# Reading a Nanobody Interface on a DUF551 Protein

An aspartate in a short helix is the landmark of this binding site. It belongs to a DUF551 domain-containing protein from Pseudomonadaceae, and the binder is a nanobody that reaches it from several positions at once. Around it lie aromatic strand residues and exposed loops, so charge and ring packing both matter here.

The target sequence is: MSEWISVETALPSDEEGTVAVLTKENDVLTAWATYWSGARSDFACWTFPHPDDDDSVVTHWCRLPPLPKA

The starting nanobody, our first baseline, is: QVQLQESGGGLVQPGGSLRLSCAASGDFSSLQSVGWYRQAPGHQRELVAVKYKNQPDIYTESVKGRFTISRDNARKMVYLQMNSLKPEDTAVYYCNAVRVPDRRPGGEPYDYWGQGTQVTVSS

Modelled complex:
């Protein structure tokens, strides 16, 4: 069972892809942690599918199950 | 396209304060984060502070409690308030901003840098 992870404890790796996020407003959305590539590999920001969500402060995240096959 | 211009650097005594300003031109509202980095002679550029739209701000440990980053969207300004300055804070300070135009997992960020402003803390 996936558990909610605080962003102050850990961020998802770049391999996690899309995760569920819990916001300060207590909404559940999908997002991904965006990282710099190459030697700089550090966290850049949270990215949401829809730009209207860009100001949603992420407090927790959890892994999503693998996507169903097409 | 974003252009960044720093100001507010100078010479200050230990224990003093400075406020750095960074004026942005272009599409400020799309910037996912803004930040300050610094580089002392003979050292690599290091993170000082980053303010995110959607994540708590971060500070390098040596400045926590002394420096505060802020962002004014209406004026397109980024600030760094530096209190209790120490000689080890002497460096060129650079304003940084980040955009992620490709909204998909694995999308590559882009950053923008200012020219830098010198801060010197010495008696």
């Amino acid at each position: 069972m996936s558990e909610w992870i605080s962003v102050e404890t850990a961020l998802p790796s770049d391999e996690e892809g899309t995760v569920a996020v819990l916001t300060k407003e207590n909404d559940v959305l999908t997002a991904w942690a965006t990282y710099w590539s190459g030697a700089r590999s550090d966290f850049a920001c949270w990215t949401f599918p829809h730009p209207d969500d860009d100001d949603s402060v992420v407090t927790h995240w959890c892994r999503l199950p693998p996507l169903p096959k097409a | 396209q974003v252009q960044l211009q720093e100001s507010g650097g100078g010479l200050v005594q230990p224990g003093g304060s400075l406020r750095l300003s960074c004026a942005a031109s272009g599409d400020f509202s799309s910037l996912q984060s803004v930040g300050w980095y610094r580089q002392a002679p003979g050292h690599q550029r290091e993170l000082v502070a980053v303010k995110y739209k959607n994540q708590p701000d971060i500070y390098t440990e040596s400045v926590k409690g002394r420096f505060t980053i802020s962002r004014d969207n209406a004026r397109k300004m980024v600030y760094l308030q530096m209190n209790s300055l120490k000689p080890e804070d002497t460096a060129v300070y650079y304003c940084n901003a980040v955009r992620v135009p490709d909204r998909r997992p694995g999308g590559e960020p882009y950053d923008y840098w200012g020219q830098g402003t010198q801060v010197t803390v010495s008696s």

Numbering is sequential along each chain. The aspartate is target D54. In the starting design, binder Q32 hydrogen-bonds to it, K53 packs against it, N54 hydrogen-bonds to its backbone, and R103 forms a salt bridge with it. Elsewhere, binder P105 packs on target W32, and P109 settles among T34, Y35, W36 and A44.

All structures and all changes in binding here are computed, not measured. Try guessing each answer before reading on.

## 1. Q32W

Could you tell me whether Q32W, an edit in CDR1, makes this binder weaker?

Yes, much weaker, by prediction, so the baseline stays as it is. Q32 packs on target C45 and hydrogen-bonds to D54. With W32, the model no longer settles on a dependable placement for the complex. A likely reason is that a bulky, mostly nonpolar ring system is a poor stand-in for a compact polar side chain beside an acid.

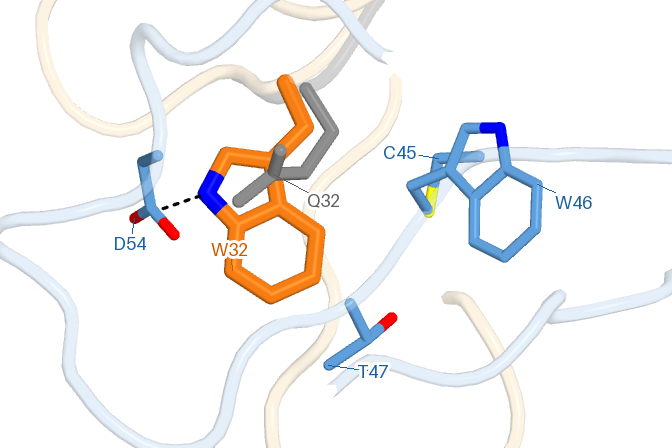
Close-up of Q32W, with the old side chain in gray, the new one in orange, and target C45, W46, T47 and D54 in blue. Here and below, any dashes link polar atoms that lie close in one sampled model; only those that persist from model to model count as bonds in the text.

## 2. Y52W

Briefly: Y52W, in CDR2, and binding?

No real effect is predicted, and the baseline is unchanged. Y52 packs on target F43. W52 keeps that contact, adds packing on C45, and hydrogen-bonds to the backbone of A44. Both side chains are aromatic, which probably explains why one replaces the other so easily; the extra contacts bring no predicted gain.

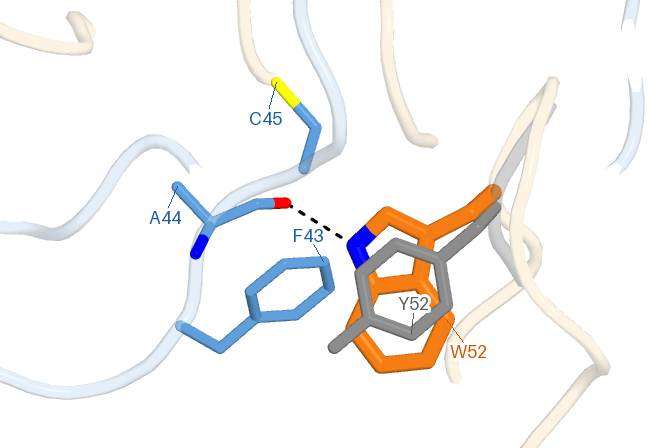
Close-up of Y52W beside target F43, A44 and C45.

## 3. P56R

What happens to predicted affinity when CDR2 residue P56 becomes arginine?

It rises, and P56R joins the baseline. P56 only grazes target V7 and V58. R56 reaches E8, packing on it and forming a salt bridge, while neighboring Y52 also gains packing on A44. The plausible reason is charge: a positive side chain now faces an acid that proline could not engage.

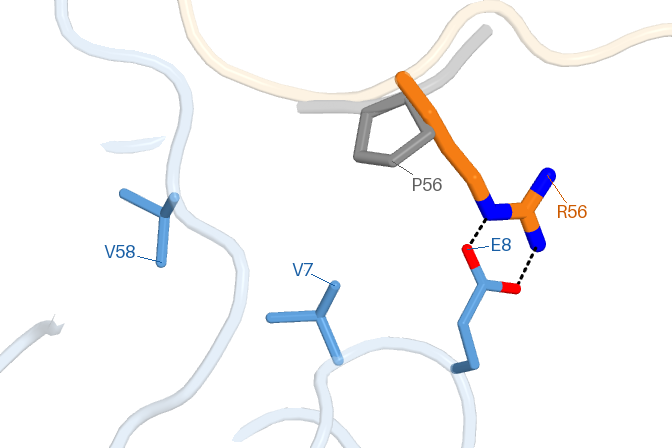
Close-up of P56R beside target V7, E8 and V58.

## 4. Q55A

If Q55A, also in CDR2, were adopted, would it be worth keeping for binding?

Yes, predicted binding improves, and the edit is carried forward. That may surprise, because contacts are lost. Q55 packs on target V7, F43 and W46 and hydrogen-bonds to W46; A55 keeps only the packing on F43. Binder V100, in CDR3, also stops packing on C45. The contacts do not explain this gain, which is a useful warning against simply counting them.

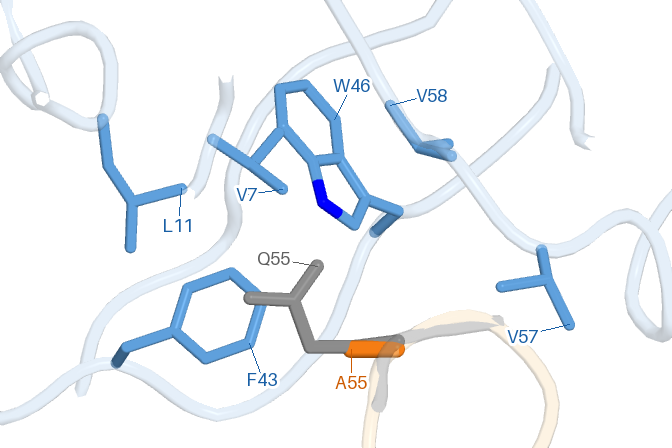
Close-up of Q55A beside target V7, L11, F43, W46, V57 and V58.

## 5. S33P/N54S/V98N

Is the variant S33P/N54S/V98N, with one edit in each CDR, worse at binding than the baseline?

Yes, far worse by prediction, so none of the three is kept. S33 merely brushes target A44, and V98 packs on W36. N54 does more: its side chain hydrogen-bonds to the backbone of W46 and D54 and packs on W46 and F48, while its own backbone pairs with that of V58. The variant has no trustworthy modelled placement, and because the edits arrive together, the blame cannot be divided among them.

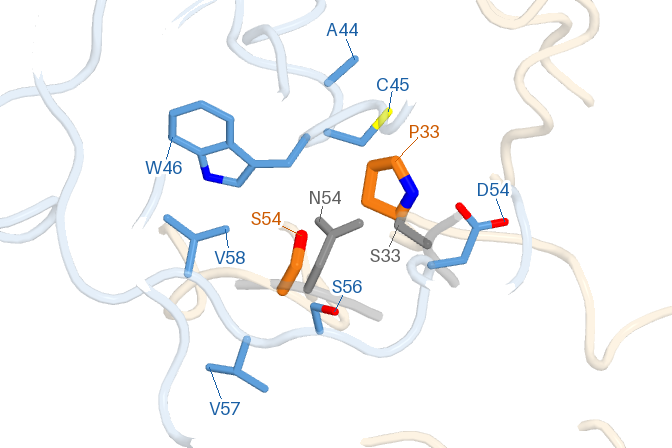
Close-up of S33P and N54S, with target A44, C45, W46, D54, S56, V57 and V58.

## 6. N54H

Does N54H, a single edit in CDR2, make the binder weaker?

Yes, the model expects a much weaker binder, and the baseline stands. This variant tests position 54 alone. Asparagine's contacts with W46, F48, D54 and V58 give way to a complex that the model cannot place reliably. Histidine can also hydrogen-bond, so polarity alone seems not to be enough; its larger ring probably fits poorly where the compact amide sits.

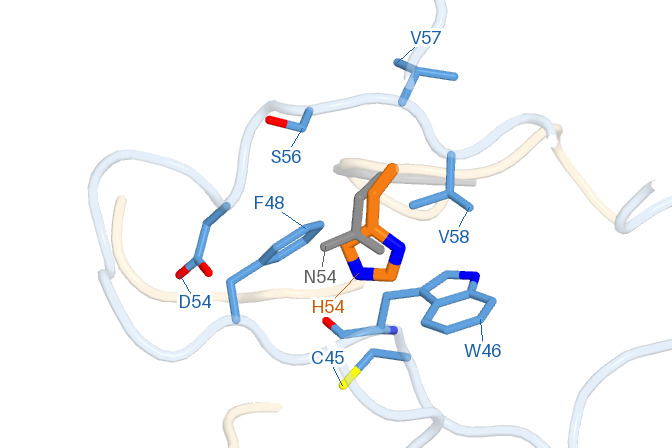
Close-up of N54H beside target C45, W46, F48, D54, S56, V57 and V58.

## 7. K53R/I58R/G107S

Briefly: K53R/I58R/G107S, two edits in CDR2 and one in CDR3, and binding?

The combination improves it, by prediction, and all three edits enter the baseline. K53 already packs on target D54 and D55; R53 keeps this and adds salt bridges to both. R58 only skims D42 and F43, where I58 had no steady contact, and S107 touches T34 and Y35 as lightly as G107 did. Elsewhere, R103 gains packing on T47 and E108 on S37. The new charge pairing at position 53 is the most visible change, but no variant here isolates it.

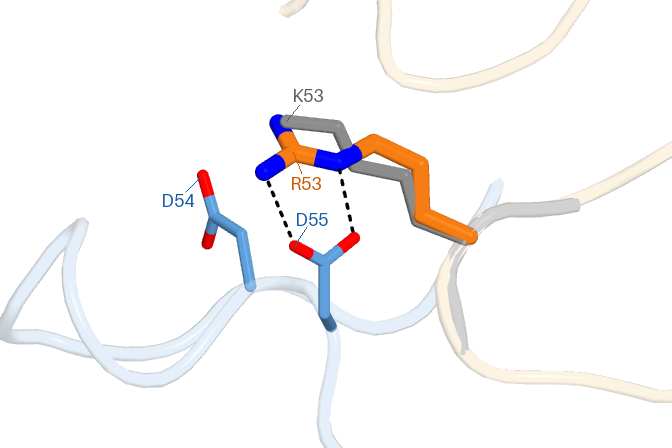
Close-up of K53R beside target D54 and D55.

## 8. Y110E

How does predicted affinity respond to Y110E, in CDR3?

It holds steady, and the baseline does not change. Both Y110 and E110 just graze target W36, so this side chain probably contributes little. The variant also loses the hydrogen bond from the backbone of binder R104 to W32, apparently without a noticeable penalty.

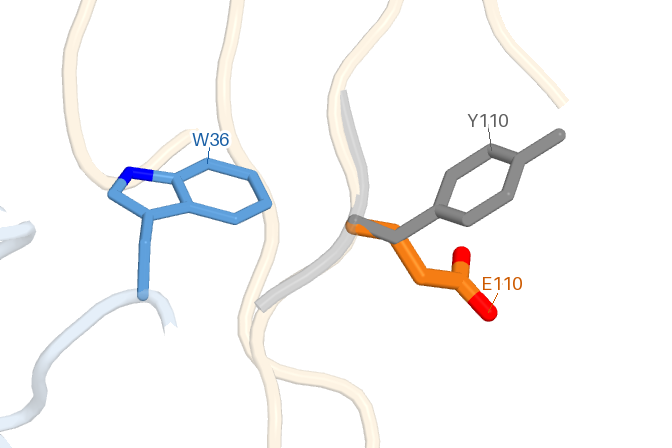
Close-up of Y110E beside target W36.

## 9. S33Y

If S33Y, in CDR1, were adopted, would it be worth keeping?

No, predicted binding declines sharply, and S33 stays. The new side chain looks busy: Y33 hydrogen-bonds to target R40 and packs on A44, and binder N96 gains a hydrogen bond to R40 too. Yet R53 stops packing on D55, and A55 loses F43. Perhaps the much larger side chain disturbs its surroundings, at a cost its own contacts do not repay.

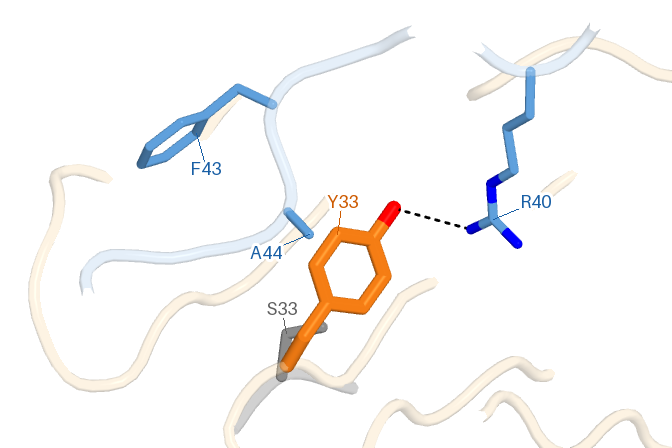
Close-up of S33Y beside target R40, F43 and A44.

## 10. R53K/A55Y/R56P

Is R53K/A55Y/R56P, a trio in CDR2, worse than the baseline?

Yes, it is predicted to be worse, and the baseline holds. K53 still packs on target D54 and D55 but without the salt bridges, and P56 gives up the one with E8. Y55, by contrast, gains packing on V7, L11 and W46 while keeping F43. Lost charge pairing is a reasonable suspect, though the trio alone cannot say which edit does the harm.

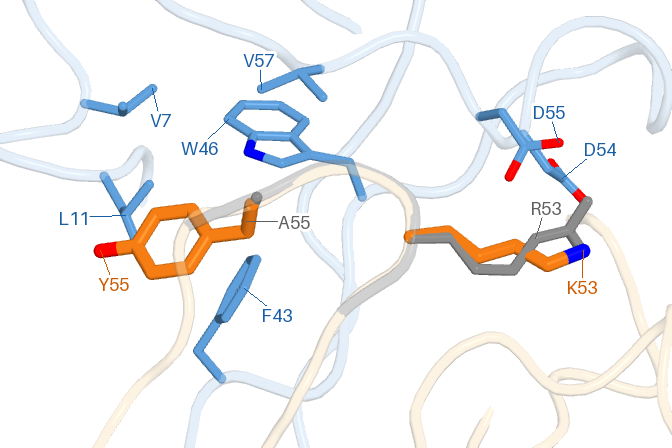
Close-up of R53K and A55Y, with target V7, L11, F43, W46, D54, D55 and V57.

## 11. S29A

Would S29A, in CDR1, give a weaker binder?

Not weaker, just equivalent, according to the prediction, and the baseline is kept. Neither S29 nor A29 has a steady contact with the target, so a small change there has little to disturb.

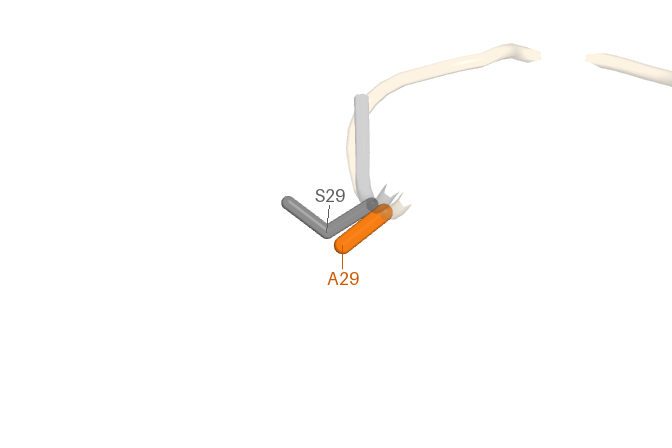
Close-up of S29A, where no target residue is close enough to be drawn.

## 12. R53Y/R58Q/S107A

Briefly: R53Y/R58Q/S107A, spanning CDR2 and CDR3, and binding?

The prediction is a severe loss, so the baseline is unchanged. Y53 still packs on target D54 and D55, but its uncharged side chain cannot form the salt bridges of R53. Q58 loses the faint touch on D42 and F43, A107 behaves like S107, and V100 even regains C45. The lost charge at 53 is the clearest difference, though the edits are not separated.

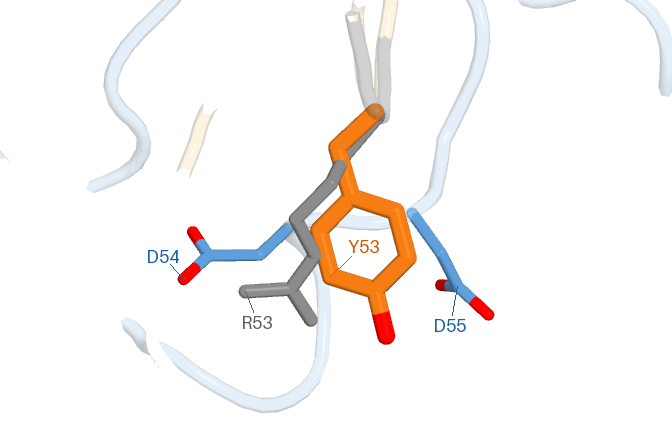
Close-up of R53Y beside target D54 and D55.

## 13. R103I

Describe what R103I, in CDR3, does to predicted affinity.

It falls steeply, and R103 stays. This arginine packs on target W32, T47 and P51, hydrogen-bonds to the backbone of F48, and forms a salt bridge with D54. I103 only brushes W32, T47, F48 and P49. Isoleucine has neither charge nor hydrogen-bonding groups in its side chain, which probably accounts for much of the loss.

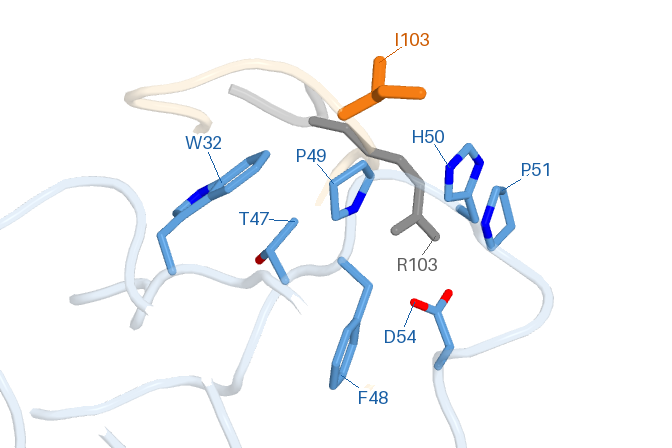
Close-up of R103I beside target W32, T47, F48, P49, H50, P51 and D54.

## 14. A55Y

If A55Y were adopted by itself, would it be worth keeping?

Not especially; predicted binding barely changes, and A55 remains. Y55 packs on target V7, L11, F43 and W46, whereas A55 packs on F43 alone, yet the wider contact buys nothing visible. This also sheds light on the earlier trio: with A55Y neutral alone, its decline more likely comes from R53K, R56P or both.

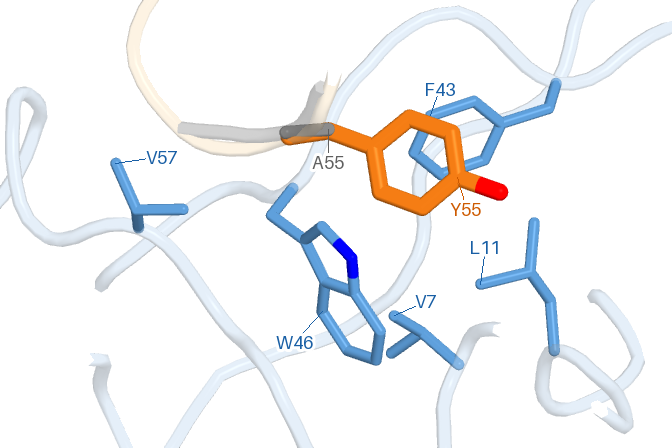
Close-up of A55Y beside target V7, L11, F43, W46 and V57.

## 15. P105D

Is the P105D variant, edited in CDR3, worse than the baseline?

Yes, much worse, the model predicts, so P105 is retained. D105 still packs on target W32 and adds G17, but R104's backbone hydrogen bond to W32 disappears, as does packing by R53 on D55 and by E108 on S37. Aspartate lacks proline's rigid ring, so the loop may hold its shape less well.

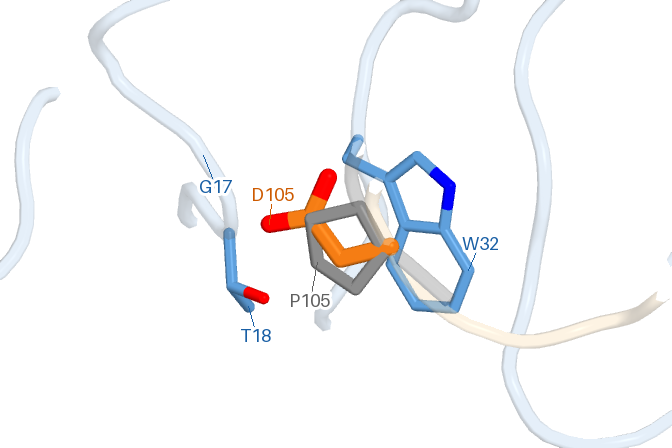
Close-up of P105D beside target G17, T18 and W32.

## 16. P105L

And does P105L, a nonpolar edit at the same place, weaken the binder?

Yes, a much weaker binder is predicted, and the baseline stands. L105 has no steady target contact, so the packing on W32 is gone. Binder R104 now forms a salt bridge with D54, while Q32 and R53 lose their polar links to that residue. Leucine is nonpolar but flexible, which again hints that proline's rigidity matters.

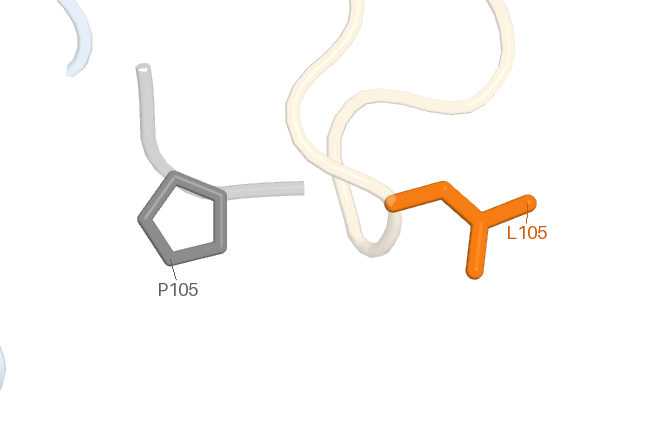
Close-up of P105L, with the old binder laid onto the new pose and no target residue close enough to be drawn.

## The best design

The overall best is the baseline set by K53R/I58R/G107S, on top of P56R and Q55A. Its predicted binding is far better than the starting design's.

Its sequence is: QVQLQESGGGLVQPGGSLRLSCAASGDFSSLQSVGWYRQAPGHQRELVAVKYRNARDRYTESVKGRFTISRDNARKMVYLQMNSLKPEDTAVYYCNAVRVPDRRPGSEPYDYWGQGTQVTVSS

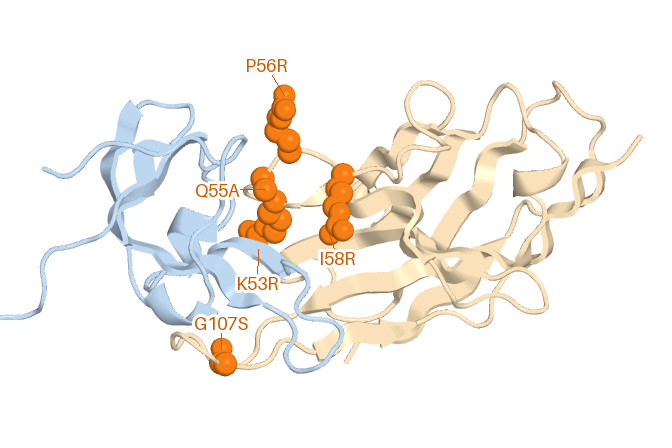
The whole final complex, with the target in pale blue, the binder in pale orange, and side chains that differ from the start as orange spheres.

## What this target wants from a binder

The predictions favor positive charge facing the target's acids. R103 is the clearest case, since replacing it alone with isoleucine is costly. R56 opposite E8 also helps on its own. Arginine at 53, opposite D54 and D55, looks favorable, but it was only ever changed in company.

They also favor compact polar side chains at two positions: Q32 beside C45 and D54, and N54 along W46, F48, D54 and V58. Tryptophan at 32 and histidine at 54 are both best avoided. Position 33 appears to want something small, as tyrosine there is harmful despite its new contacts.

P105 next to W32 is worth protecting, because neither a charged nor a flexible nonpolar replacement is tolerated. Position 52 accepts either tyrosine or tryptophan against F43. Position 55 does equally well with alanine or tyrosine, and alanine beats the original glutamine for reasons the contacts leave open. Positions 29 and 110 seem to matter little, at least for the edits tried.

Above all, the predictions caution against judging an edit by how many contacts it adds.